User: What surface does this 70-residue minibinder cover on the YbaK/aminoacyl-tRNA synthetase-associated domain-containing protein from Dysgonomonas?

Target: MLTLNQLDELLHKSACDYEIIRHNEPILKTEDADKYFDSSKAAPAFIIKTENGFVALIVSAQNGKIDFKKTGSNIGFATFRLADRLDVKRATGYETGSVPLIGHNLPCFIDKKLLDFDYVYGGTGDSLHTLKINPENIVSLLDGKTVEISKKEVV

Starting binder: QPVFTFWDFLQLVFYYSQEYLDDDELIDRLYAAVEEVAEKYKGSPDAADALYEEAEAIAEEIIAEEEEEE

Here is the predicted structure of the unmutated complex.
């Protein structure tokens, strides 16, 4: 687990293009988020239970409804579902809403769609701070594998 | 201390809706219900577990109602 200061130091030493945004209150919904950052570029980090253990999946909030089973199947997992709250804490040490983009120490899959943005916004491990970061920095720091996210079909 | 955030909100809704992707009304109900619970506990840093328990209970109730209507 990284403290906020350790995260800031790591990102700085790695020459990442980032900003740690402080906000005065916890962000509880999209309307609150838009006060501090572009929520259309939000990049939640989900912890996924697989047959091989836990992995992190960083996705664009623009995907809307995500088919986790189909996403996992396309990249070679037979089991690929969101971990429950207890499993997230056991696997990462973070609460489900506190899983940071950087510092979870899990194998990482990153939504290809995020790479279309100059910056994305995600967690820091601290409820009053949001990480703004170039998504290429996430891929390089985590040695992450970029993947296509399967979404609810629009028909 | 843990605090319920936007990221917790997303985790809960995605967790409970992941098996019901084609049911937009169910997903909208889950979003609205979890949002209402989150607003109830806004600014309560020691309430994260209570918020999760209440949000999980209402999400499970919504899913159970949907299954009965089938």

Advisor: Its first helix lies across nonpolar target residues P44, F46, I66, F68 and L82, bordered by loops offering backbone hydrogen bonds and by positively charged K29, K65 and R85. All structures and outcomes here come from computation, not experiment.

User: What do the binder replacements W7K, Q11E and D24I do?

Advisor: Computed binding goes down. Originally, W7 rests against target A42, P44, G97 and G122, Q11 hydrogen-bonds to target A83's backbone, and D24 pairs with target K65. New charges may suit this partly nonpolar surface poorly, but the design has no reliable placement to confirm that.

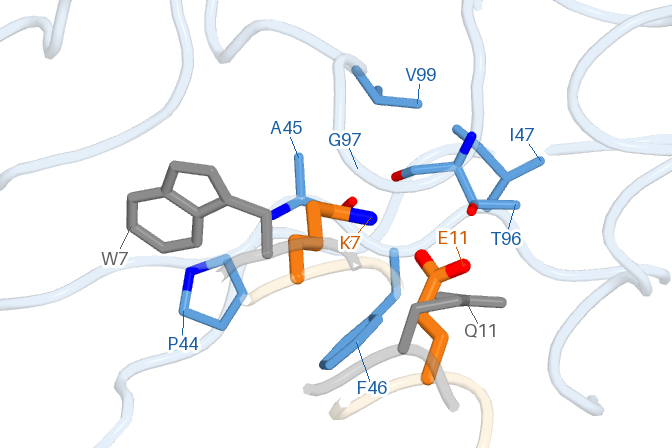
W7K and Q11E overlaid on the earlier pose near target P44, F46 and T96, with old side chains gray, new ones orange and target residues blue. Each close-up shows one of several predicted models, with close polar atoms joined by dashes; the text follows the consensus of the predictions, so the two can differ.

User: And D8L, Y15E and E35Q?

Advisor: They bring a predicted loss. They remove D8's hydrogen bonds to target T96 and G97, Y15's ring against target L82, A83 and D84, and E35's salt bridge to target K29. The new arrangement is uncertain, and any of these could matter.

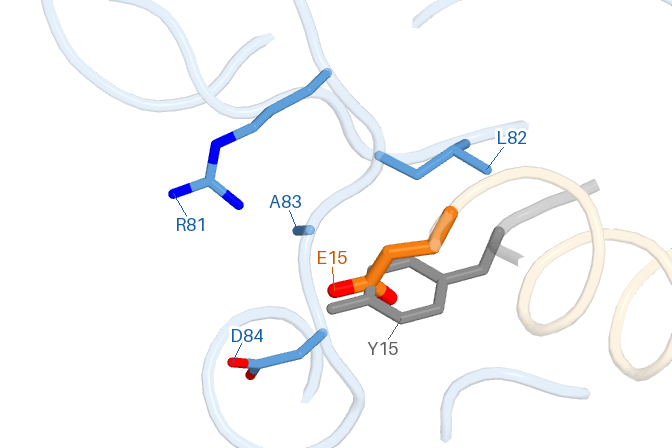
Y15E beside target L82, A83 and D84.

User: What about F6S with D8L?

Advisor: The pair is predicted to be harmless, and the start remains the current lead. Serine touches less than phenylalanine but keeps the backbone hydrogen bond to target I27, which needs no ring. Leucine trades hydrogen bonds for packing against target T96 and G97, perhaps compensating.

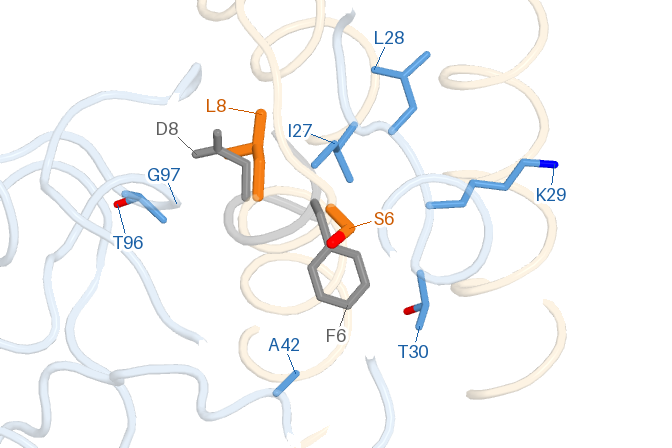
F6S and D8L with target I27, K29, T96 and G97.

User: How do P2L, F4M and Y15K fare?

Advisor: Computed binding drops, leaving no dependable pose. Beforehand, P2 touches target E95, while F4 only grazes the surface. Both designs that remove Y15's ring lose ground, suggesting that the patch around target L82 prefers a ring to a charge.

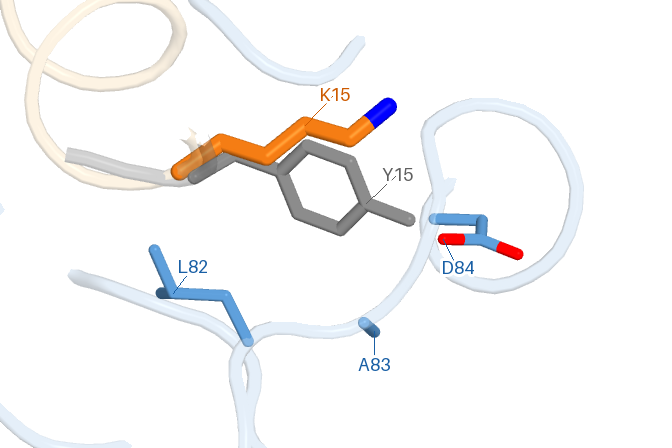
Y15K near target L82, A83 and D84.

User: What happens with V3N, Q18I and D24Y?

Advisor: They are predicted to be harmful. Isoleucine cannot reproduce Q18's side-chain hydrogen bond to target L82's backbone, tyrosine lacks D24's charge for target K65, and asparagine puts a polar group where V3 meets target P26. The new contacts are unresolved.

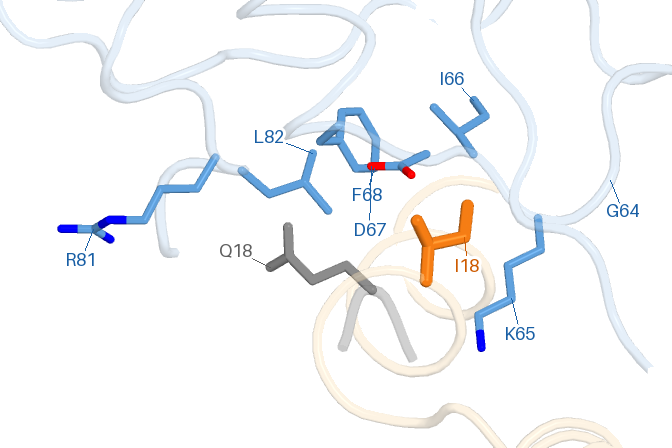
Q18I near target F68, R81 and L82.

User: And F6W, D8S and K42R?

Advisor: Computed binding goes up, making this the current lead. W6 keeps the backbone bond to target I27, hydrogen-bonds to target T30, and extends its packing to target L28, A33, F37, S39 and A42. R42 adds a salt bridge to target D32, though it sits near the like-charged target K29. S8 gives up aspartate's hydrogen bonds. The larger ring plausibly helps, but its contribution is not isolated.

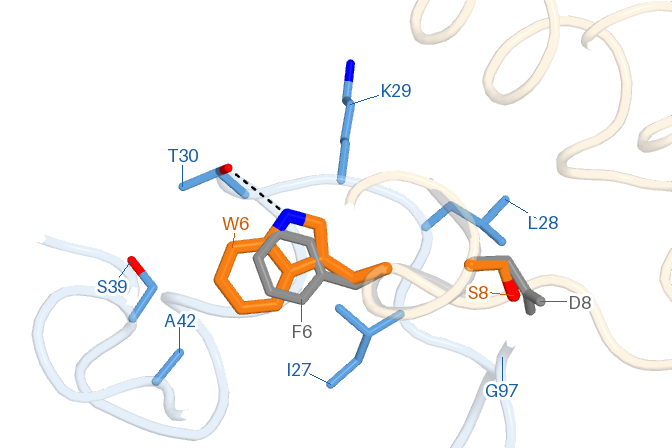
F6W and D8S with target I27, T30, A42 and G97.

User: From there, what of Y15Q, D23Q and Y52Q?

Advisor: The result is a predicted loss, with uncertain geometry. D23 has no lasting contact, so the likelier cause is removing the rings that lie against target L82 to D84 (Y15) and target R85 (Y52).

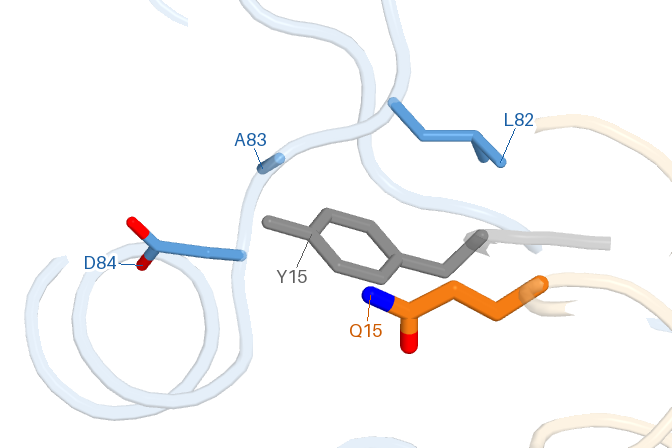
Y15Q alongside target L82, A83 and D84.

User: How about F14Q with S17G?

Advisor: Computed binding falls, and the binder cannot be placed reliably. F14 normally covers target F46, I66 and F68. S17 has no steady partner, but flexible glycine may destabilize the first helix, so the ring's removal need not be responsible.

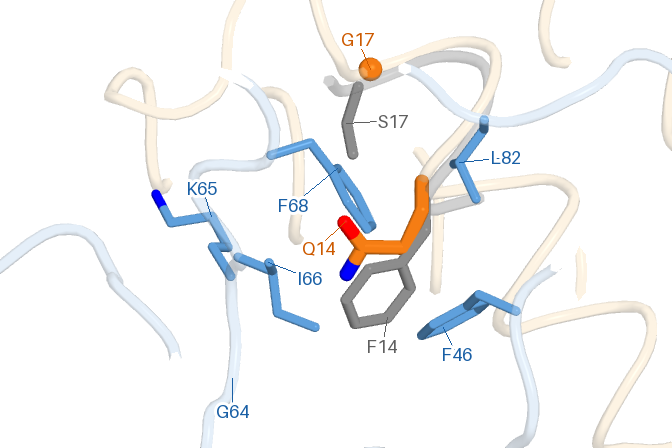
F14Q and S17G near target F46, I66 and F68.

User: What do F9A, D23R and R42N give?

Advisor: A large predicted loss. Asparagine cannot keep R42's salt bridge to target D32. F9 only brushes target L28, though it might support the binder's own fold, and D23 has no steady partner. Without a trustworthy pose, the contacts leave the size of this loss unexplained.

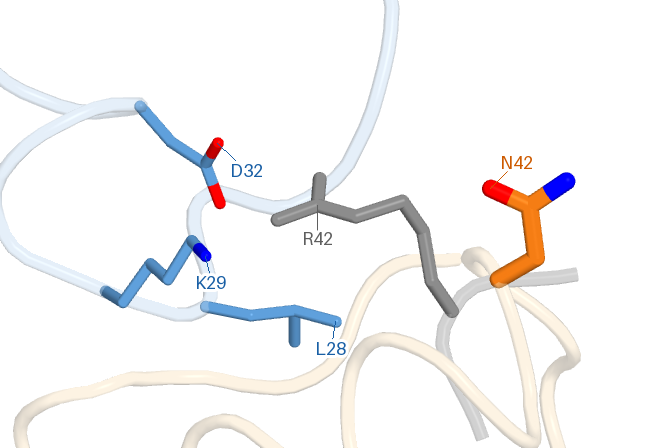
R42N overlaid on the earlier pose near target L28, K29 and D32.

User: And W7G with L21P?

Advisor: Computed binding is about unchanged, so the current lead stays. Glycine abandons W7's broad contact with target F37, A42, P44, Y121 and G122, while proline still touches target D67. New contacts from binder L10 to target F46 and binder E35 to target K29 may offset the missing ring.

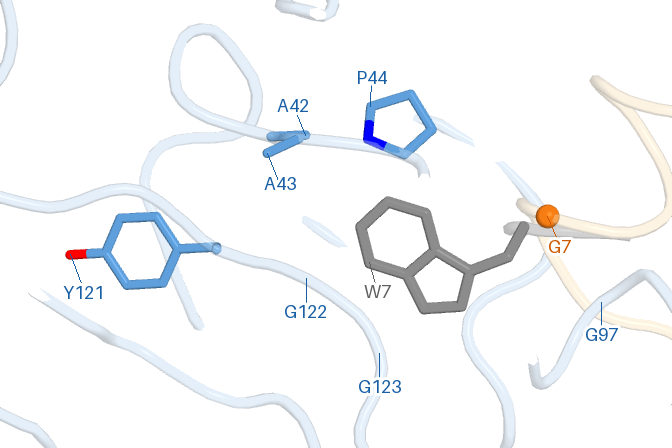
W7G beside target A42, P44, Y121 and G122.

User: What about F4M, F9Y and Q18R?

Advisor: They are predicted to be very harmful, with no clear placement. F4 and F9 hardly reach the target, whereas Q18 fits against target F68 and hydrogen-bonds to target L82's backbone. Longer, charged arginine may not fit there, and the Q18I design also suggests that glutamine matters.

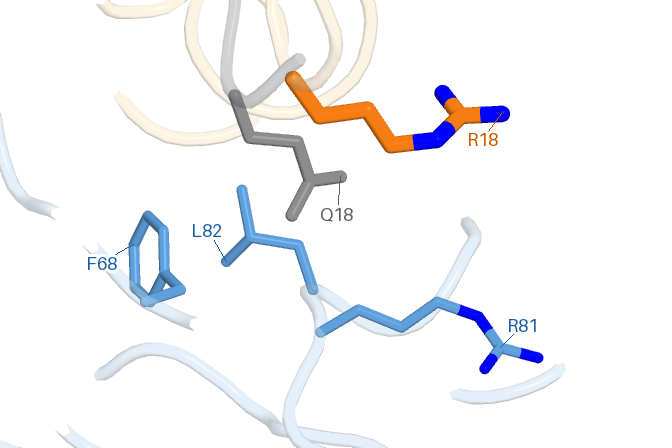
Q18R among target F68, R81 and L82.

User: How do V3T, W7L and D24Q compare?

Advisor: Computed binding goes down sharply, and the new contacts are unclear. Since the W7G design holds level, losing tryptophan alone is a weak explanation. Removing D24's salt bridge to target K65, altering V3 beside target S127, or leucine's shape could contribute.

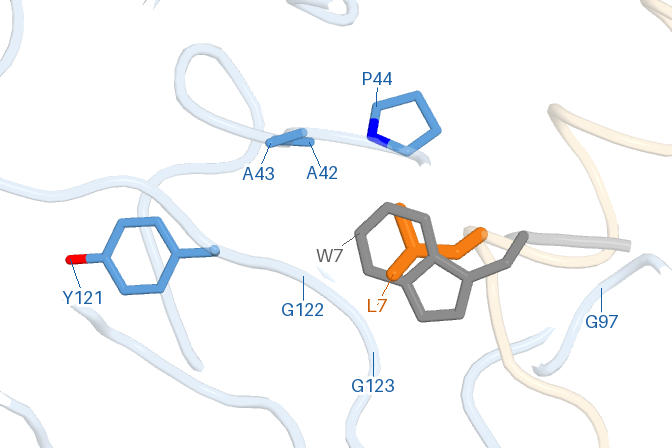
W7L near target A42, P44 and G122.

User: And Y15F, E19D and I27S?

Advisor: A predicted gain makes this the current lead. F15 preserves the packing against target L82, A83 and D84, suggesting that tyrosine's hydroxyl is dispensable. D19 forms a salt bridge with target R81, where the longer glutamate has no steady contact. S27 hydrogen-bonds to target K65 instead of leaning on it. Either polar contact could help.

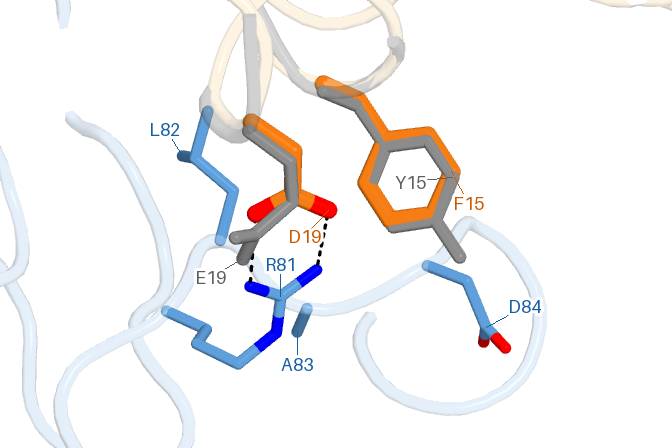
Y15F and E19D with target R81, L82 and D84.

User: What does L21S with D22L do?

Advisor: That pair is predicted to be harmful. Small serine loses L21's contacts with target K65, D67 and K152. L22 makes a backbone hydrogen bond to target K65 but forfeits aspartate's salt bridge to target K152. The new backbone bonds here and nearby apparently do not compensate.

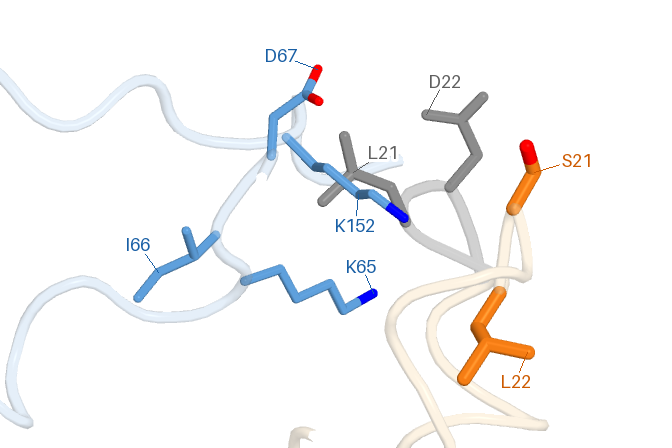
L21S and D22L near target K65, D67 and K152.

User: What about F14Q, D23S and E60K?

Advisor: Computed binding holds roughly level, and the replacements are not kept. Q14 still touches target F46 and F68 and hydrogen-bonds to target G64's backbone, so an amide seems able to stand in for the ring. S23 adds a backbone bond to target K65, while K60 has no steady partner.

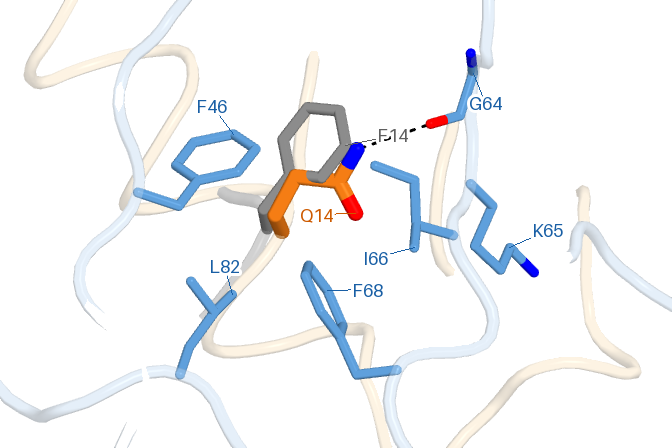
F14Q among target F46, G64 and F68.

User: And S8D with F14Q?

Advisor: Computed binding rises greatly, and this becomes the current lead. Where S8 bonds only to target G97's backbone, D8 also hydrogen-bonds to target T96. Q14 packs less widely than phenylalanine but retains target F68 and bonds to target I66's backbone. The previous design's level result points toward D8 or the combination, although earlier designs tolerate losing D8.

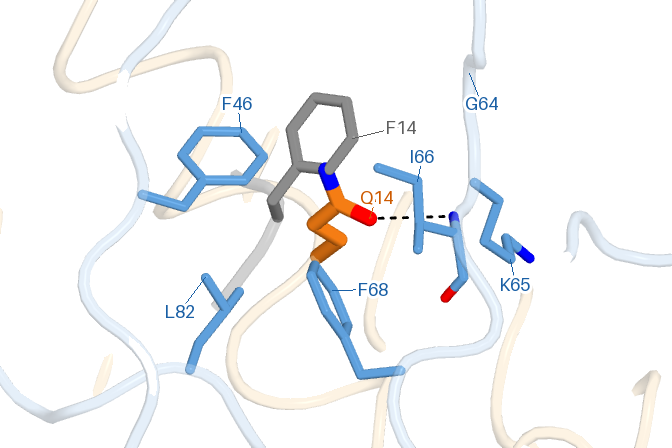
F14Q beside target F46, I66 and F68.

User: How do Q11N, D23S and A47S fare?

Advisor: They cause a large predicted loss. Q11 spans target F46 and L82, whereas the shorter asparagine touches target F46 and T96. Binder positions 23 and 47 have no steady contact either way, so lost reach is a plausible cause, though binder P45 also leaves target L28.

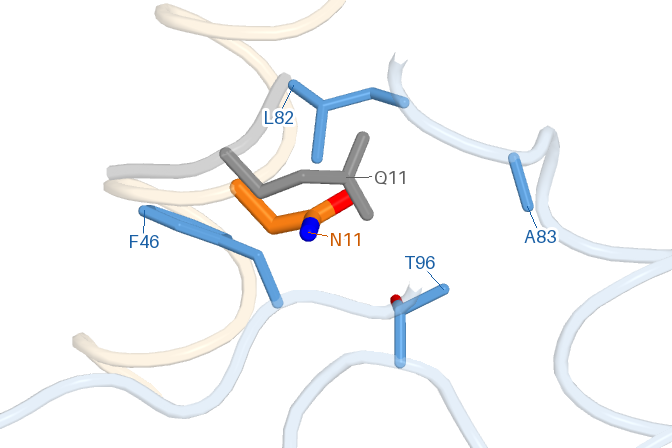
Q11N with target F46, L82 and T96.

User: Which design is best overall?

Advisor: The one carrying F6W, F14Q, Y15F, E19D, I27S and K42R, with D8 restored. Its predicted gain over the start is large, and its interface is modelled with confidence.

Final binder: QPVFTWWDFLQLVQFYSQDYLDDDELSDRLYAAVEEVAEKYRGSPDAADALYEEAEAIAEEIIAEEEEEE

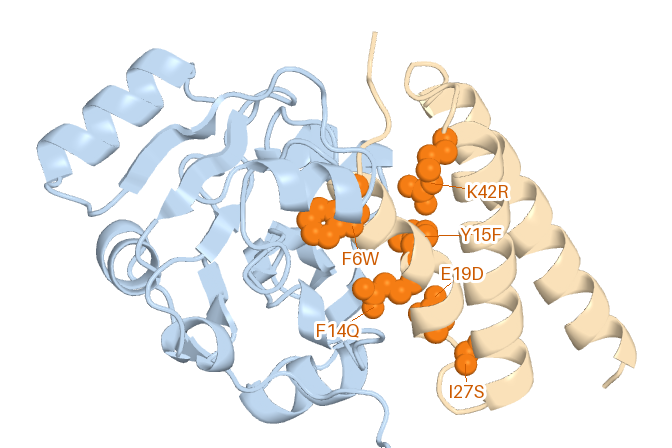
The final complex, with the target pale blue, the binder pale orange and side chains that differ from the start as orange spheres.

User: What does this target want from a binder?

Advisor: The predictions favor a first helix that mixes aromatic packing with hydrogen bonds to the target's backbone. That means tryptophan at binder position 6 against target I27 to A33, a ring at 15 beside target L82, and binder D8, Q14 and Q18 bonding to target G97, I66 and L82, respectively. Binder Q11 spans target F46 and L82, while binder W7 packs broadly but appears dispensable in one setting. Around the rim, acidic binder residues 19, 24, 28 and 49 meet target R81, K152, K65 and R85.

The predictions disfavor designs that remove the ring at binder position 15, replace Q18, shorten Q11, neutralize D24, or change L21 and D22 to serine and leucine. Because the replacements come in groups, each single-position preference remains an inference.